# Fitting an antibody Fv to a Paracoccus antidote protein

The surface covered by this antibody Fv is mostly helical, with hydrophobic side chains lying among charged ones. It belongs to a putative addiction module antidote protein from Paracoccus.

Target sequence: MTIDTTPSAAAKCLGDPEAHAVLLRDALQTGDAGFIAQTLGEIVRARGVSQVARDAGLSREALYRVLSATGNPKLSTLLGVTKALNIRLEASAIPPE

Starting design: VH: EVQLVQSGGDLVQPGGSLRLSCAVSGFNFEKSRMTWVRQAPGRGLEWVSLILSPRVIVYADSVKGRFTISRDNSKNTLYLQMNSLRVEDTAVYYCARTNPFFGDGGAIHYWGQGTLVTVSS VL: DIQMTQSPSALSASVGDRVTITCQASQDNDGELNWYQQKPGKAPKLLIYDASNLQTGVPSRFSGGGSGTDFTFTISSLQPEDIATYYCHQNLGFIHTFGQGTKVELK

Structure prediction before any mutation:
Amino acid sequence: MTIDTTPSAAAKCLGDPEAHAVLLRDALQTGDAGFIAQTLGEIVRARGVSQVARDAGLSREALYRVLSATGNPKLSTLLGVTKALNIRLEASAIPPE
Amino acid sequence: EVQLVQSGGDLVQPGGSLRLSCAVSGFNFEKSRMTWVRQAPGRGLEWVSLILSPRVIVYADSVKGRFTISRDNSKNTLYLQMNSLRVEDTAVYYCARTNPFFGDGGAIHYWGQGTLVTVSS
Amino acid sequence: DIQMTQSPSALSASVGDRVTITCQASQDNDGELNWYQQKPGKAPKLLIYDASNLQTGVPSRFSGGGSGTDFTFTISSLQPEDIATYYCHQNLGFIHTFGQGTKVELK
């Protein structure tokens, strides 16, 4: 099933990992580290801060601090959190203009 | 200075359509979570819709399928397209920005001035 | 479905009185409950975020507390300018829900 992120379909999928992955992908496209960190934090909150912290091997306080708009999480933190969220990061080439 | 300036409110008949606009300045609009909240006369606040990203949009069940939230980042403007309007859609509509920080629980600090939509036959 | 139950729906109090408003969430929201003040003809104003944090510029007579599903909002000493309707609000999984409001009036 293709995830449809148009208004009605997106609302139904917001509570699952695929909708969260789309949200994170859109944040990554901005290239803004603070916005990306904040977006991850919003997803962690929607999924359960205590459970994600435990799965990622971090304290709740550390998650709040590093996943804020002024946070700059280490790469290892990013990878640990996205793994706990069942989100795989991938790269693709940007087409030439 | 943060400003959210709304326009587009009107009197329309049931079944009609209307587009609300919210022109924004004083913050990075492209990186903001934008929302619509409405209030029927003499009633409480009711959340309508939230745009989190170009592809992630959430609607209240009461408006799903009839209302469309959208944004134009080049014009710093948020829109609400309202179709198949009903009498119960009569309300003051507020555009707003949710707080961008983790830990603020999606609190809504910045609100537009509100615009009245009246749906009556 | 997420529901917010706010009590009372209205109250009358005198200047200087302690006013308490309660909000009960249908689901545990991890303390993500916010409080707003709204005066007639105006947009709502954020007072308290995440249950107990006072928004910058808000007088200290306002406070919030609670956890789990049960939350309180308190005005320690009511002032004439506090006459308004107060709303609780939560964001659970990007679904926003408001309580039905509490109208506070002078006796």

All structures and binding changes described here were computed, not measured. Binder residues are marked HC (heavy chain) or LC (light chain), and unmarked residues are the target's. Numbering runs sequentially along each chain.

## 1. HC F101N

Under HC F101N, the predicted interaction with the target was essentially unaffected. The phenylalanine, in CDR-H3, had no stable contact, and asparagine only grazed Ala69, so there was probably little to lose. The starting design was retained.

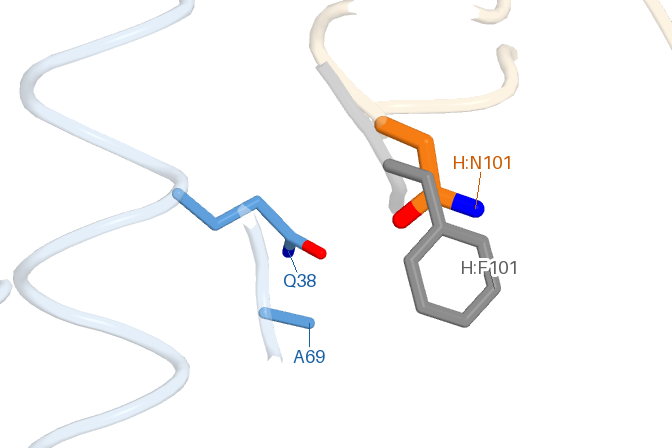
HC F101N near Gln38 and Ala69, with the old side chain gray, the new one orange and target residues blue. Only one of the repeated predictions is pictured each time, with dashes for its possible hydrogen bonds; the text counts only contacts that most of the models share.

## 2. HC T98I

Variant HC T98I behaved in the model as a binder equivalent to the starting design. Neither side chain engaged the target steadily from this CDR-H3 position. Contacts came and went elsewhere without net benefit, and threonine stayed.

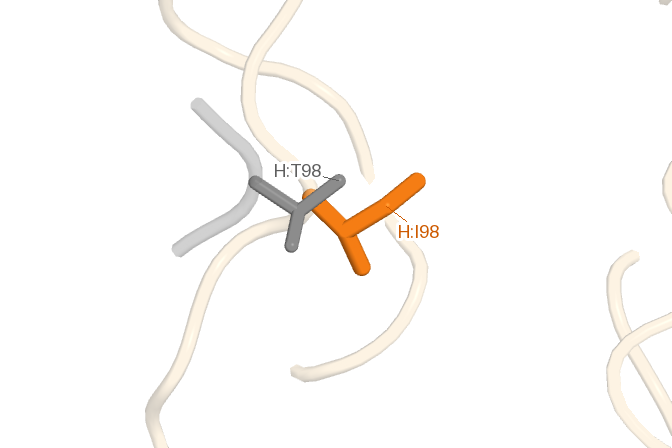
HC T98I, with no target residue near enough to draw.

## 3. HC R55F

After HC R55F, the binder was predicted to hold the target more loosely than the starting design did. This CDR-H2 arginine, although close to the like-charged Arg25, had formed a salt bridge and a backbone hydrogen bond to Asp26 while resting against Thr5 and Val22. Phenylalanine kept only Val22. The lost contacts probably explained the cost, and the replacement was dropped.

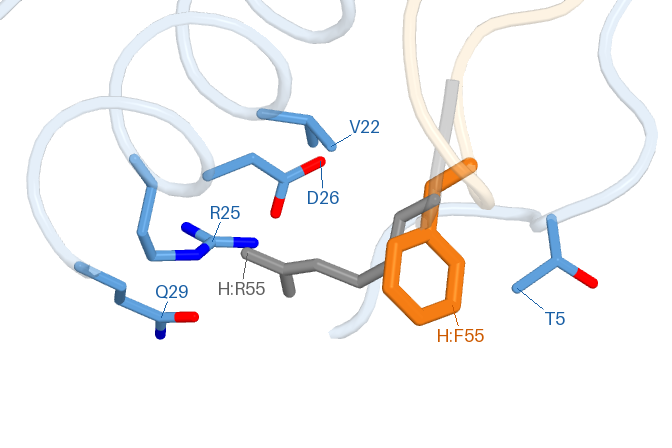
HC R55F with Thr5, Val22, Arg25 and Asp26.

## 4. HC F101S

Set against the starting design, HC F101S was indistinguishable in predicted binding. Serine, like phenylalanine, found no lasting partner, suggesting again that the ring contributed little in this pose. The variant was not kept.

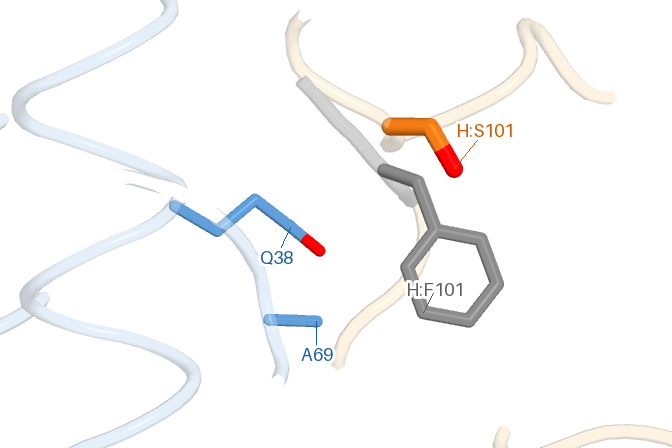
HC F101S near Gln38 and Ala69.

## 5. HC S53R

When introduced into CDR-H2, HC S53R severely impaired predicted binding and was discarded. Serine had sat against Asp26 and hydrogen-bonded to it. The variant could not be placed reliably, so its contacts are unknown; arginine may have been too long for the space, despite its complementary charge.

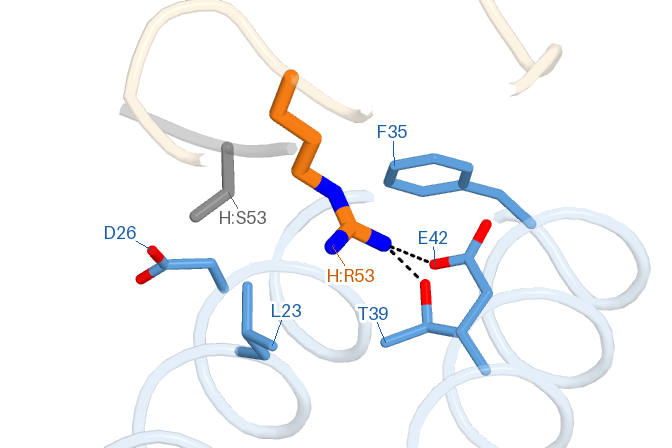
HC S53R with Leu23, Asp26, Phe35, Thr39 and Glu42.

## 6. LC E32Y

LC E32Y left predicted binding about unchanged. The CDR-L1 glutamate had formed a salt bridge with Arg45, whereas tyrosine simply lay against that residue. HC Phe101 gained contact with Arg45 and HC Phe102 lost Leu63, so gains and losses may have cancelled. The starting design stood.

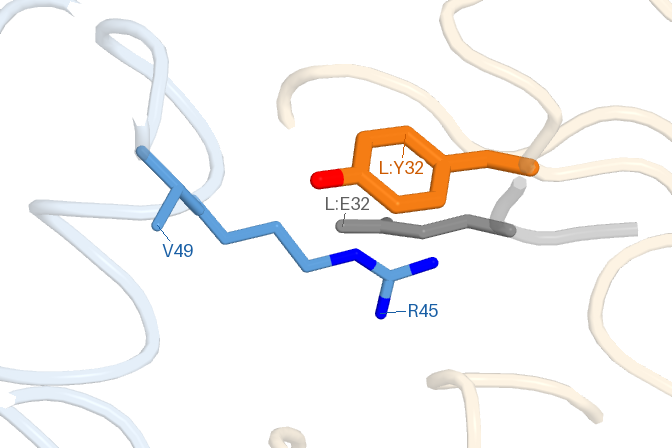
LC E32Y beside Arg45 and Val49.

## 7. LC D50Y

With LC D50Y, the modelled interaction was neither favoured nor disfavoured. The CDR-L2 aspartate had no persistent contact, and the larger tyrosine merely brushed Tyr64, apparently adding little useful surface. It was not carried forward.

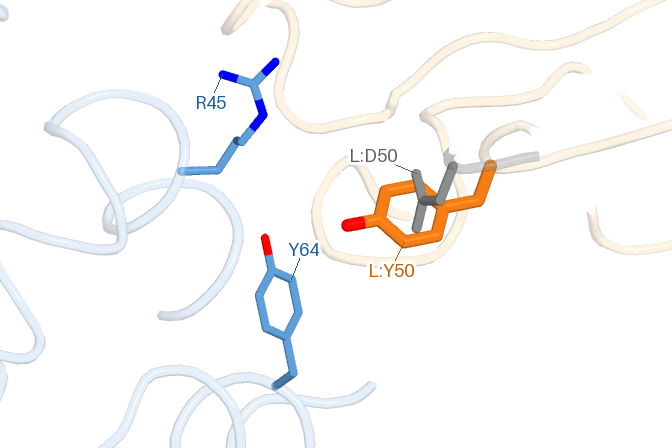
LC D50Y near Arg45 and Tyr64.

## 8. HC R55Y

Variant HC R55Y was modelled as a poorer binder than the starting design. Like phenylalanine, tyrosine preserved the Val22 contact but gave up Thr5 and the polar links to Asp26. Its hydroxyl apparently offered no substitute, and arginine stayed.

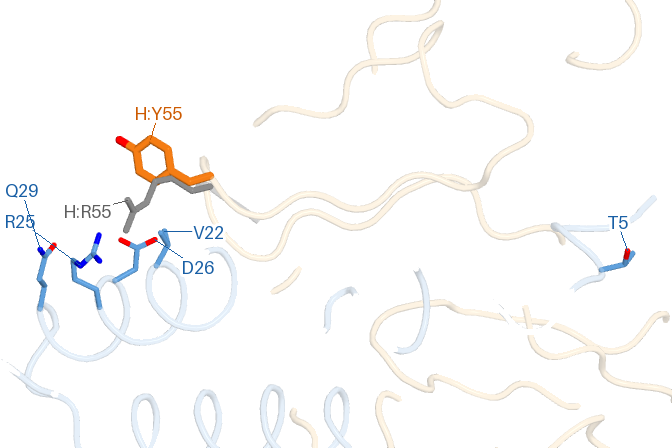
HC R55Y with Thr5, Val22, Arg25 and Asp26.

## 9. LC E32W

After LC E32W, the binder was expected to hold on about as tightly as the starting design, which remained in place. Tryptophan repeated tyrosine's trade: it leaned on Arg45 without a salt bridge, while HC Phe101 reached Arg45 and HC Phe102 left Leu63.

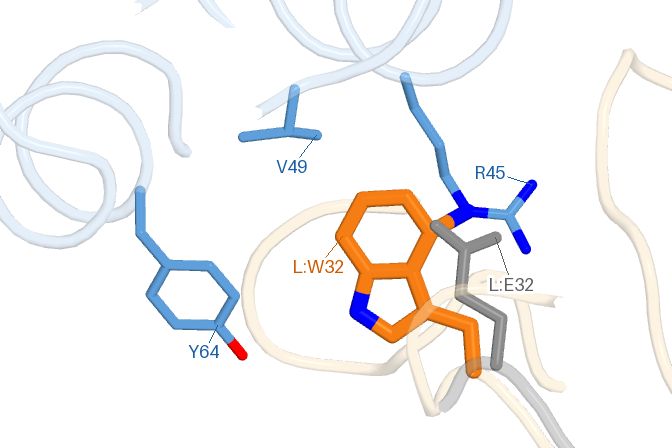
LC E32W with Arg45, Val49 and Tyr64.

## 10. LC E32I

Compared with the starting design, LC E32I was superior in predicted binding. Isoleucine also lay against Arg45 without the salt bridge, but the pose shifted. HC Val56 reached Leu14, HC Pro100 reached Ala69 and HC Phe101 met Arg45, while HC Pro54 left Asp26.

The aromatic replacements had removed the charge without benefit, so the compact, branched shape probably mattered, perhaps by suiting the aliphatic stem of Arg45. This variant became the best design so far.

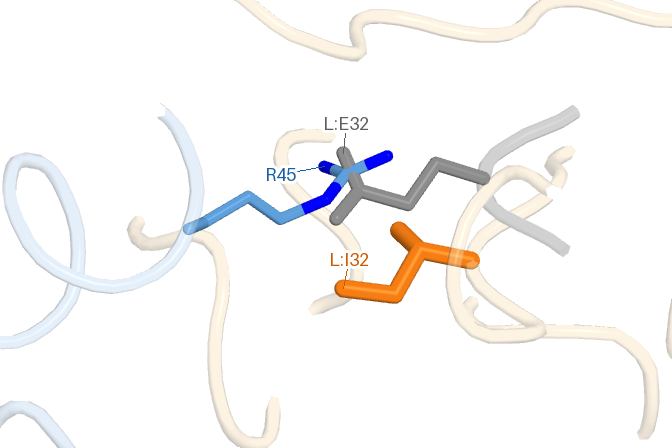
LC E32I beside Arg45.

## 11. HC F101W

Introduced into this new background, HC F101W impaired predicted binding. Phenylalanine now rested on Glu42 and Arg45, whereas tryptophan only skimmed Glu42. The binder moved, losing heavy-chain contacts with Leu14 and a salt bridge between LC Asp30 and Arg45. The larger ring seemed not to fit this arrangement and was set aside.

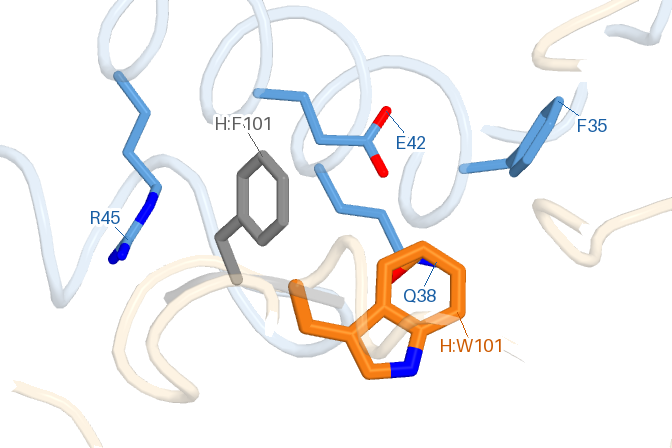
HC F101W with Phe35, Gln38, Glu42 and Arg45.

## 12. HC F102L

HC F102L strengthened predicted binding over the best design so far. At this CDR-H3 position, leucine kept phenylalanine's contacts with Gly41, Arg45, Tyr64 and Leu67, and exchanged Val49 and Ser68 for Val44 and Leu63. The smaller side chain plausibly settled better into this largely hydrophobic pocket between helices.

The pose shifted too. HC Phe101 met Gln38 and hydrogen-bonded to Arg45 through its backbone, although heavy-chain contacts with Leu14 were lost. The replacement was carried forward with LC E32I.

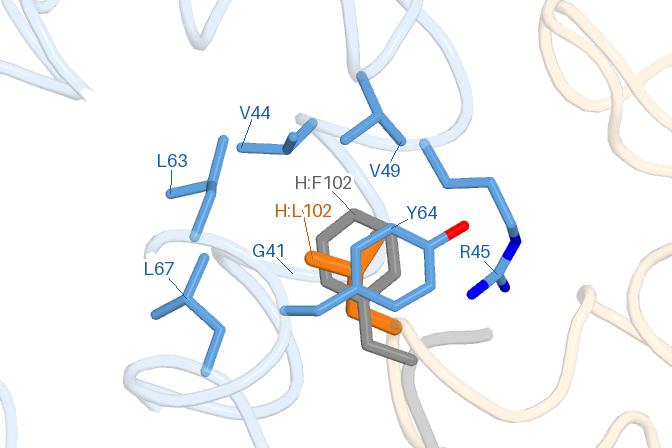
HC F102L among Gly41, Val44, Arg45, Leu63, Tyr64 and Leu67.

## 13. LC I32Y

Under LC I32Y, the computed interaction was strongly disfavoured. Tyrosine kept the packing against Arg45 and even added a hydrogen bond, but the binder shifted: HC Lys31 and HC Phe101 lost Gln38, and HC Arg33 lost its packing against Glu42. A ring that had matched glutamate earlier seemed incompatible with the newer pose. Isoleucine stayed.

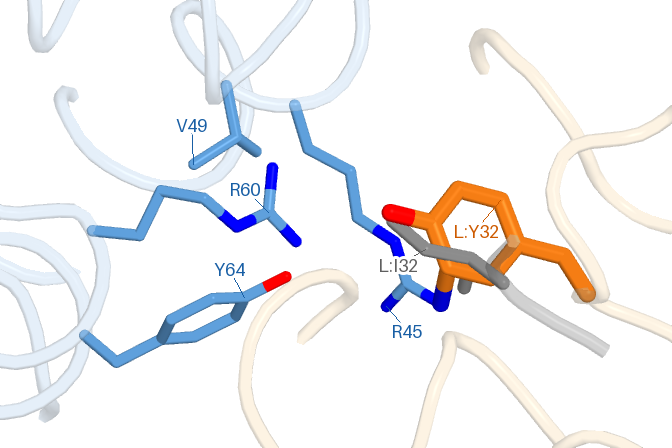
LC I32Y with Arg45, Val49, Arg60 and Tyr64.

## 14. HC K31R

Variant HC K31R was predicted to be equivalent to the best design so far. In CDR-H1, arginine preserved lysine's salt bridge to Asp32, contact with Phe35 and backbone hydrogen bond to Gln38, while its packing moved from Asp32 to Thr30. Either cation appeared to serve, and lysine was retained.

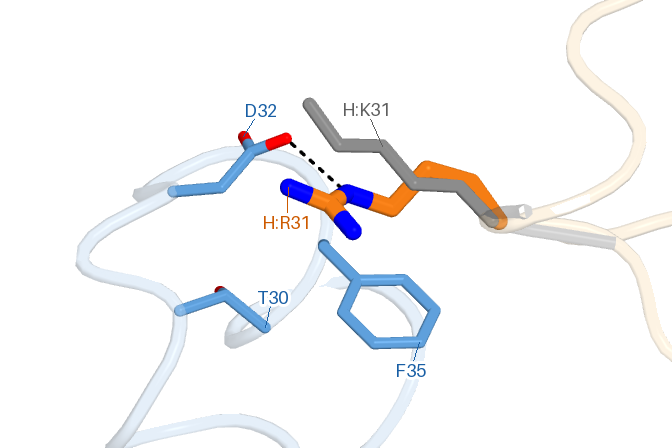
HC K31R with Thr30, Asp32 and Phe35.

## 15. HC F101W

After HC F101W, now made beside HC Leu102, the binder was predicted to grip more tightly than the best design so far. Tryptophan kept phenylalanine's contacts with Gln38 and Ala69 and its backbone bond to Arg45, and spread onto Gly34, Ala37, Leu67 and Ser68. LC Asn91 gained a hydrogen bond to Arg45, while HC Lys31 lost its bond to Gln38.

Only HC F102L distinguished this variant from variant 11, so leucine had probably repositioned the loop to let the indole lie across this patch. Tryptophan was kept.

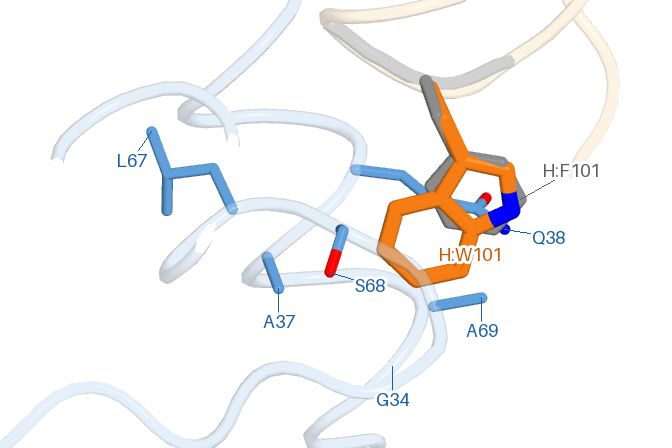
HC F101W with Gly34, Ala37, Gln38, Leu67, Ser68 and Ala69.

## 16. HC L102W

Set against the best design so far, HC L102W was far inferior in predicted binding. Tryptophan added Gln38, Glu42 and a hydrogen bond to the Leu67 backbone, but lost Val44. The pose changed, drawing HC Trp101 off Gly34 and Ala37 and HC Pro100 off Gln38. The pocket seemed to suit leucine better than either aromatic ring, and leucine stayed.

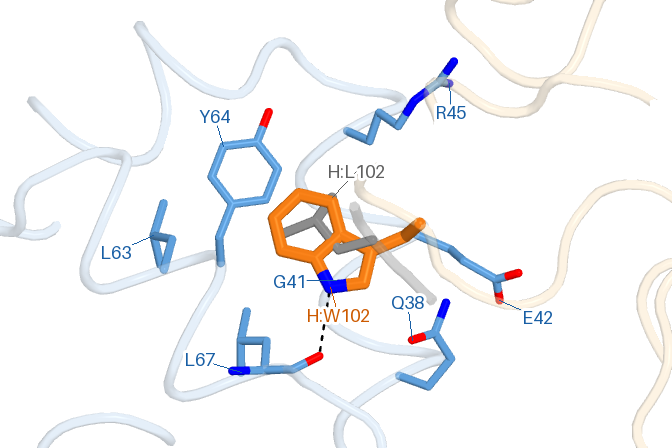
HC L102W among Gln38, Gly41, Glu42, Arg45, Leu63, Tyr64 and Leu67.

## 17. HC S53T

When introduced, HC S53T had no appreciable effect on predicted binding. Threonine preserved the hydrogen bond to Asp26, and its extra methyl group was apparently tolerated without adding anything. Serine was retained.

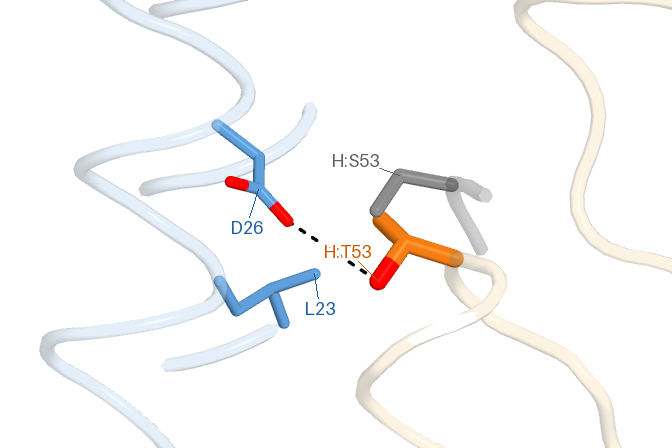
HC S53T beside Leu23 and Asp26.

## 18. HC R55Y

HC R55Y left predicted binding about level with the best design so far. Tyrosine gave up Val22 and the Asp26 salt bridge, removed the positive charge near Arg25 and rested on Thr5. Arginine had by now lost its Thr5 contact and its backbone bond to Asp26, so there may have been less to forfeit than in variant 8, though the contacts do not settle this. Arginine stayed.

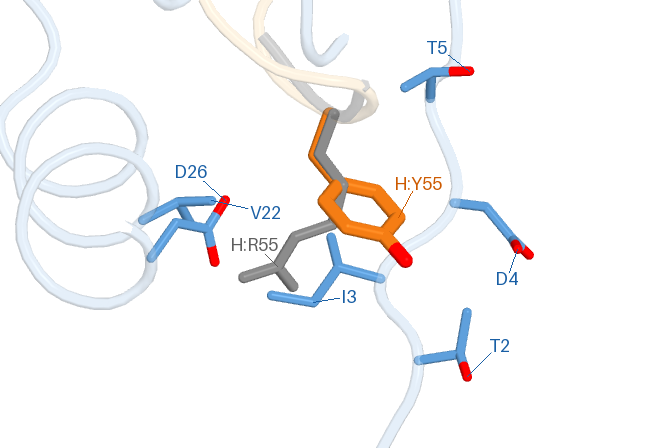
HC R55Y near Thr5, Val22 and Asp26, with the old binder superimposed on the new pose.

## The resulting design

The best design overall was variant 15, combining LC E32I, HC F102L and HC F101W. It was predicted to bind far better than the starting design, with a confidently modelled interface.

Final sequence: VH: EVQLVQSGGDLVQPGGSLRLSCAVSGFNFEKSRMTWVRQAPGRGLEWVSLILSPRVIVYADSVKGRFTISRDNSKNTLYLQMNSLRVEDTAVYYCARTNPWLGDGGAIHYWGQGTLVTVSS VL: DIQMTQSPSALSASVGDRVTITCQASQDNDGILNWYQQKPGKAPKLLIYDASNLQTGVPSRFSGGGSGTDFTFTISSLQPEDIATYYCHQNLGFIHTFGQGTKVELK

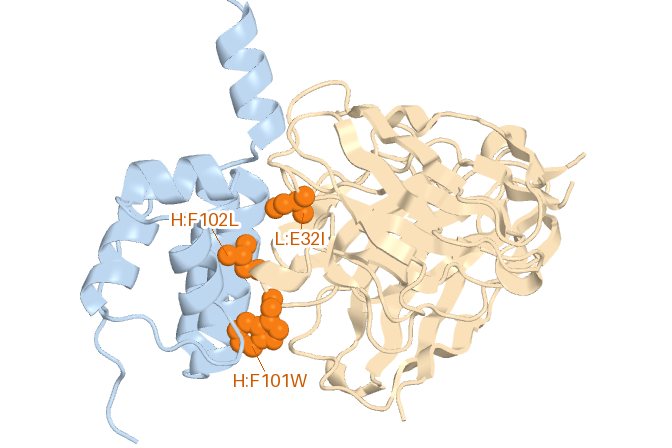
The whole final complex, with the target pale blue, the binder pale orange and side chains that differ from the start as orange spheres.

## What this target wants from a binder

The predictions favoured well-fitted hydrophobic side chains around Arg45. These were leucine at HC 102, in the pocket lined by Val44, Leu63, Tyr64 and Leu67, and isoleucine at LC 32, against Arg45 itself. Tryptophan at HC 101 covered the patch between Gly34 and Ala69, but helped only once the neighbouring leucine was present.

Around that core, the models accepted lysine or arginine at HC 31 facing Asp32, and a small hydroxyl side chain at HC 53 facing Asp26. Arginine was the safest choice at HC 55, although tyrosine matched it in the final background. Salt bridges from HC Arg33 to Glu42 and from LC Asp30 to Arg60 also featured in the final interface, but neither position was varied.

The predictions argued most strongly against bulk in place of a compact residue that already fitted: arginine at HC 53, tryptophan at HC 102, and tyrosine instead of isoleucine at LC 32. In the latter two cases, a new hydrogen bond did not appear to repay the packing lost nearby.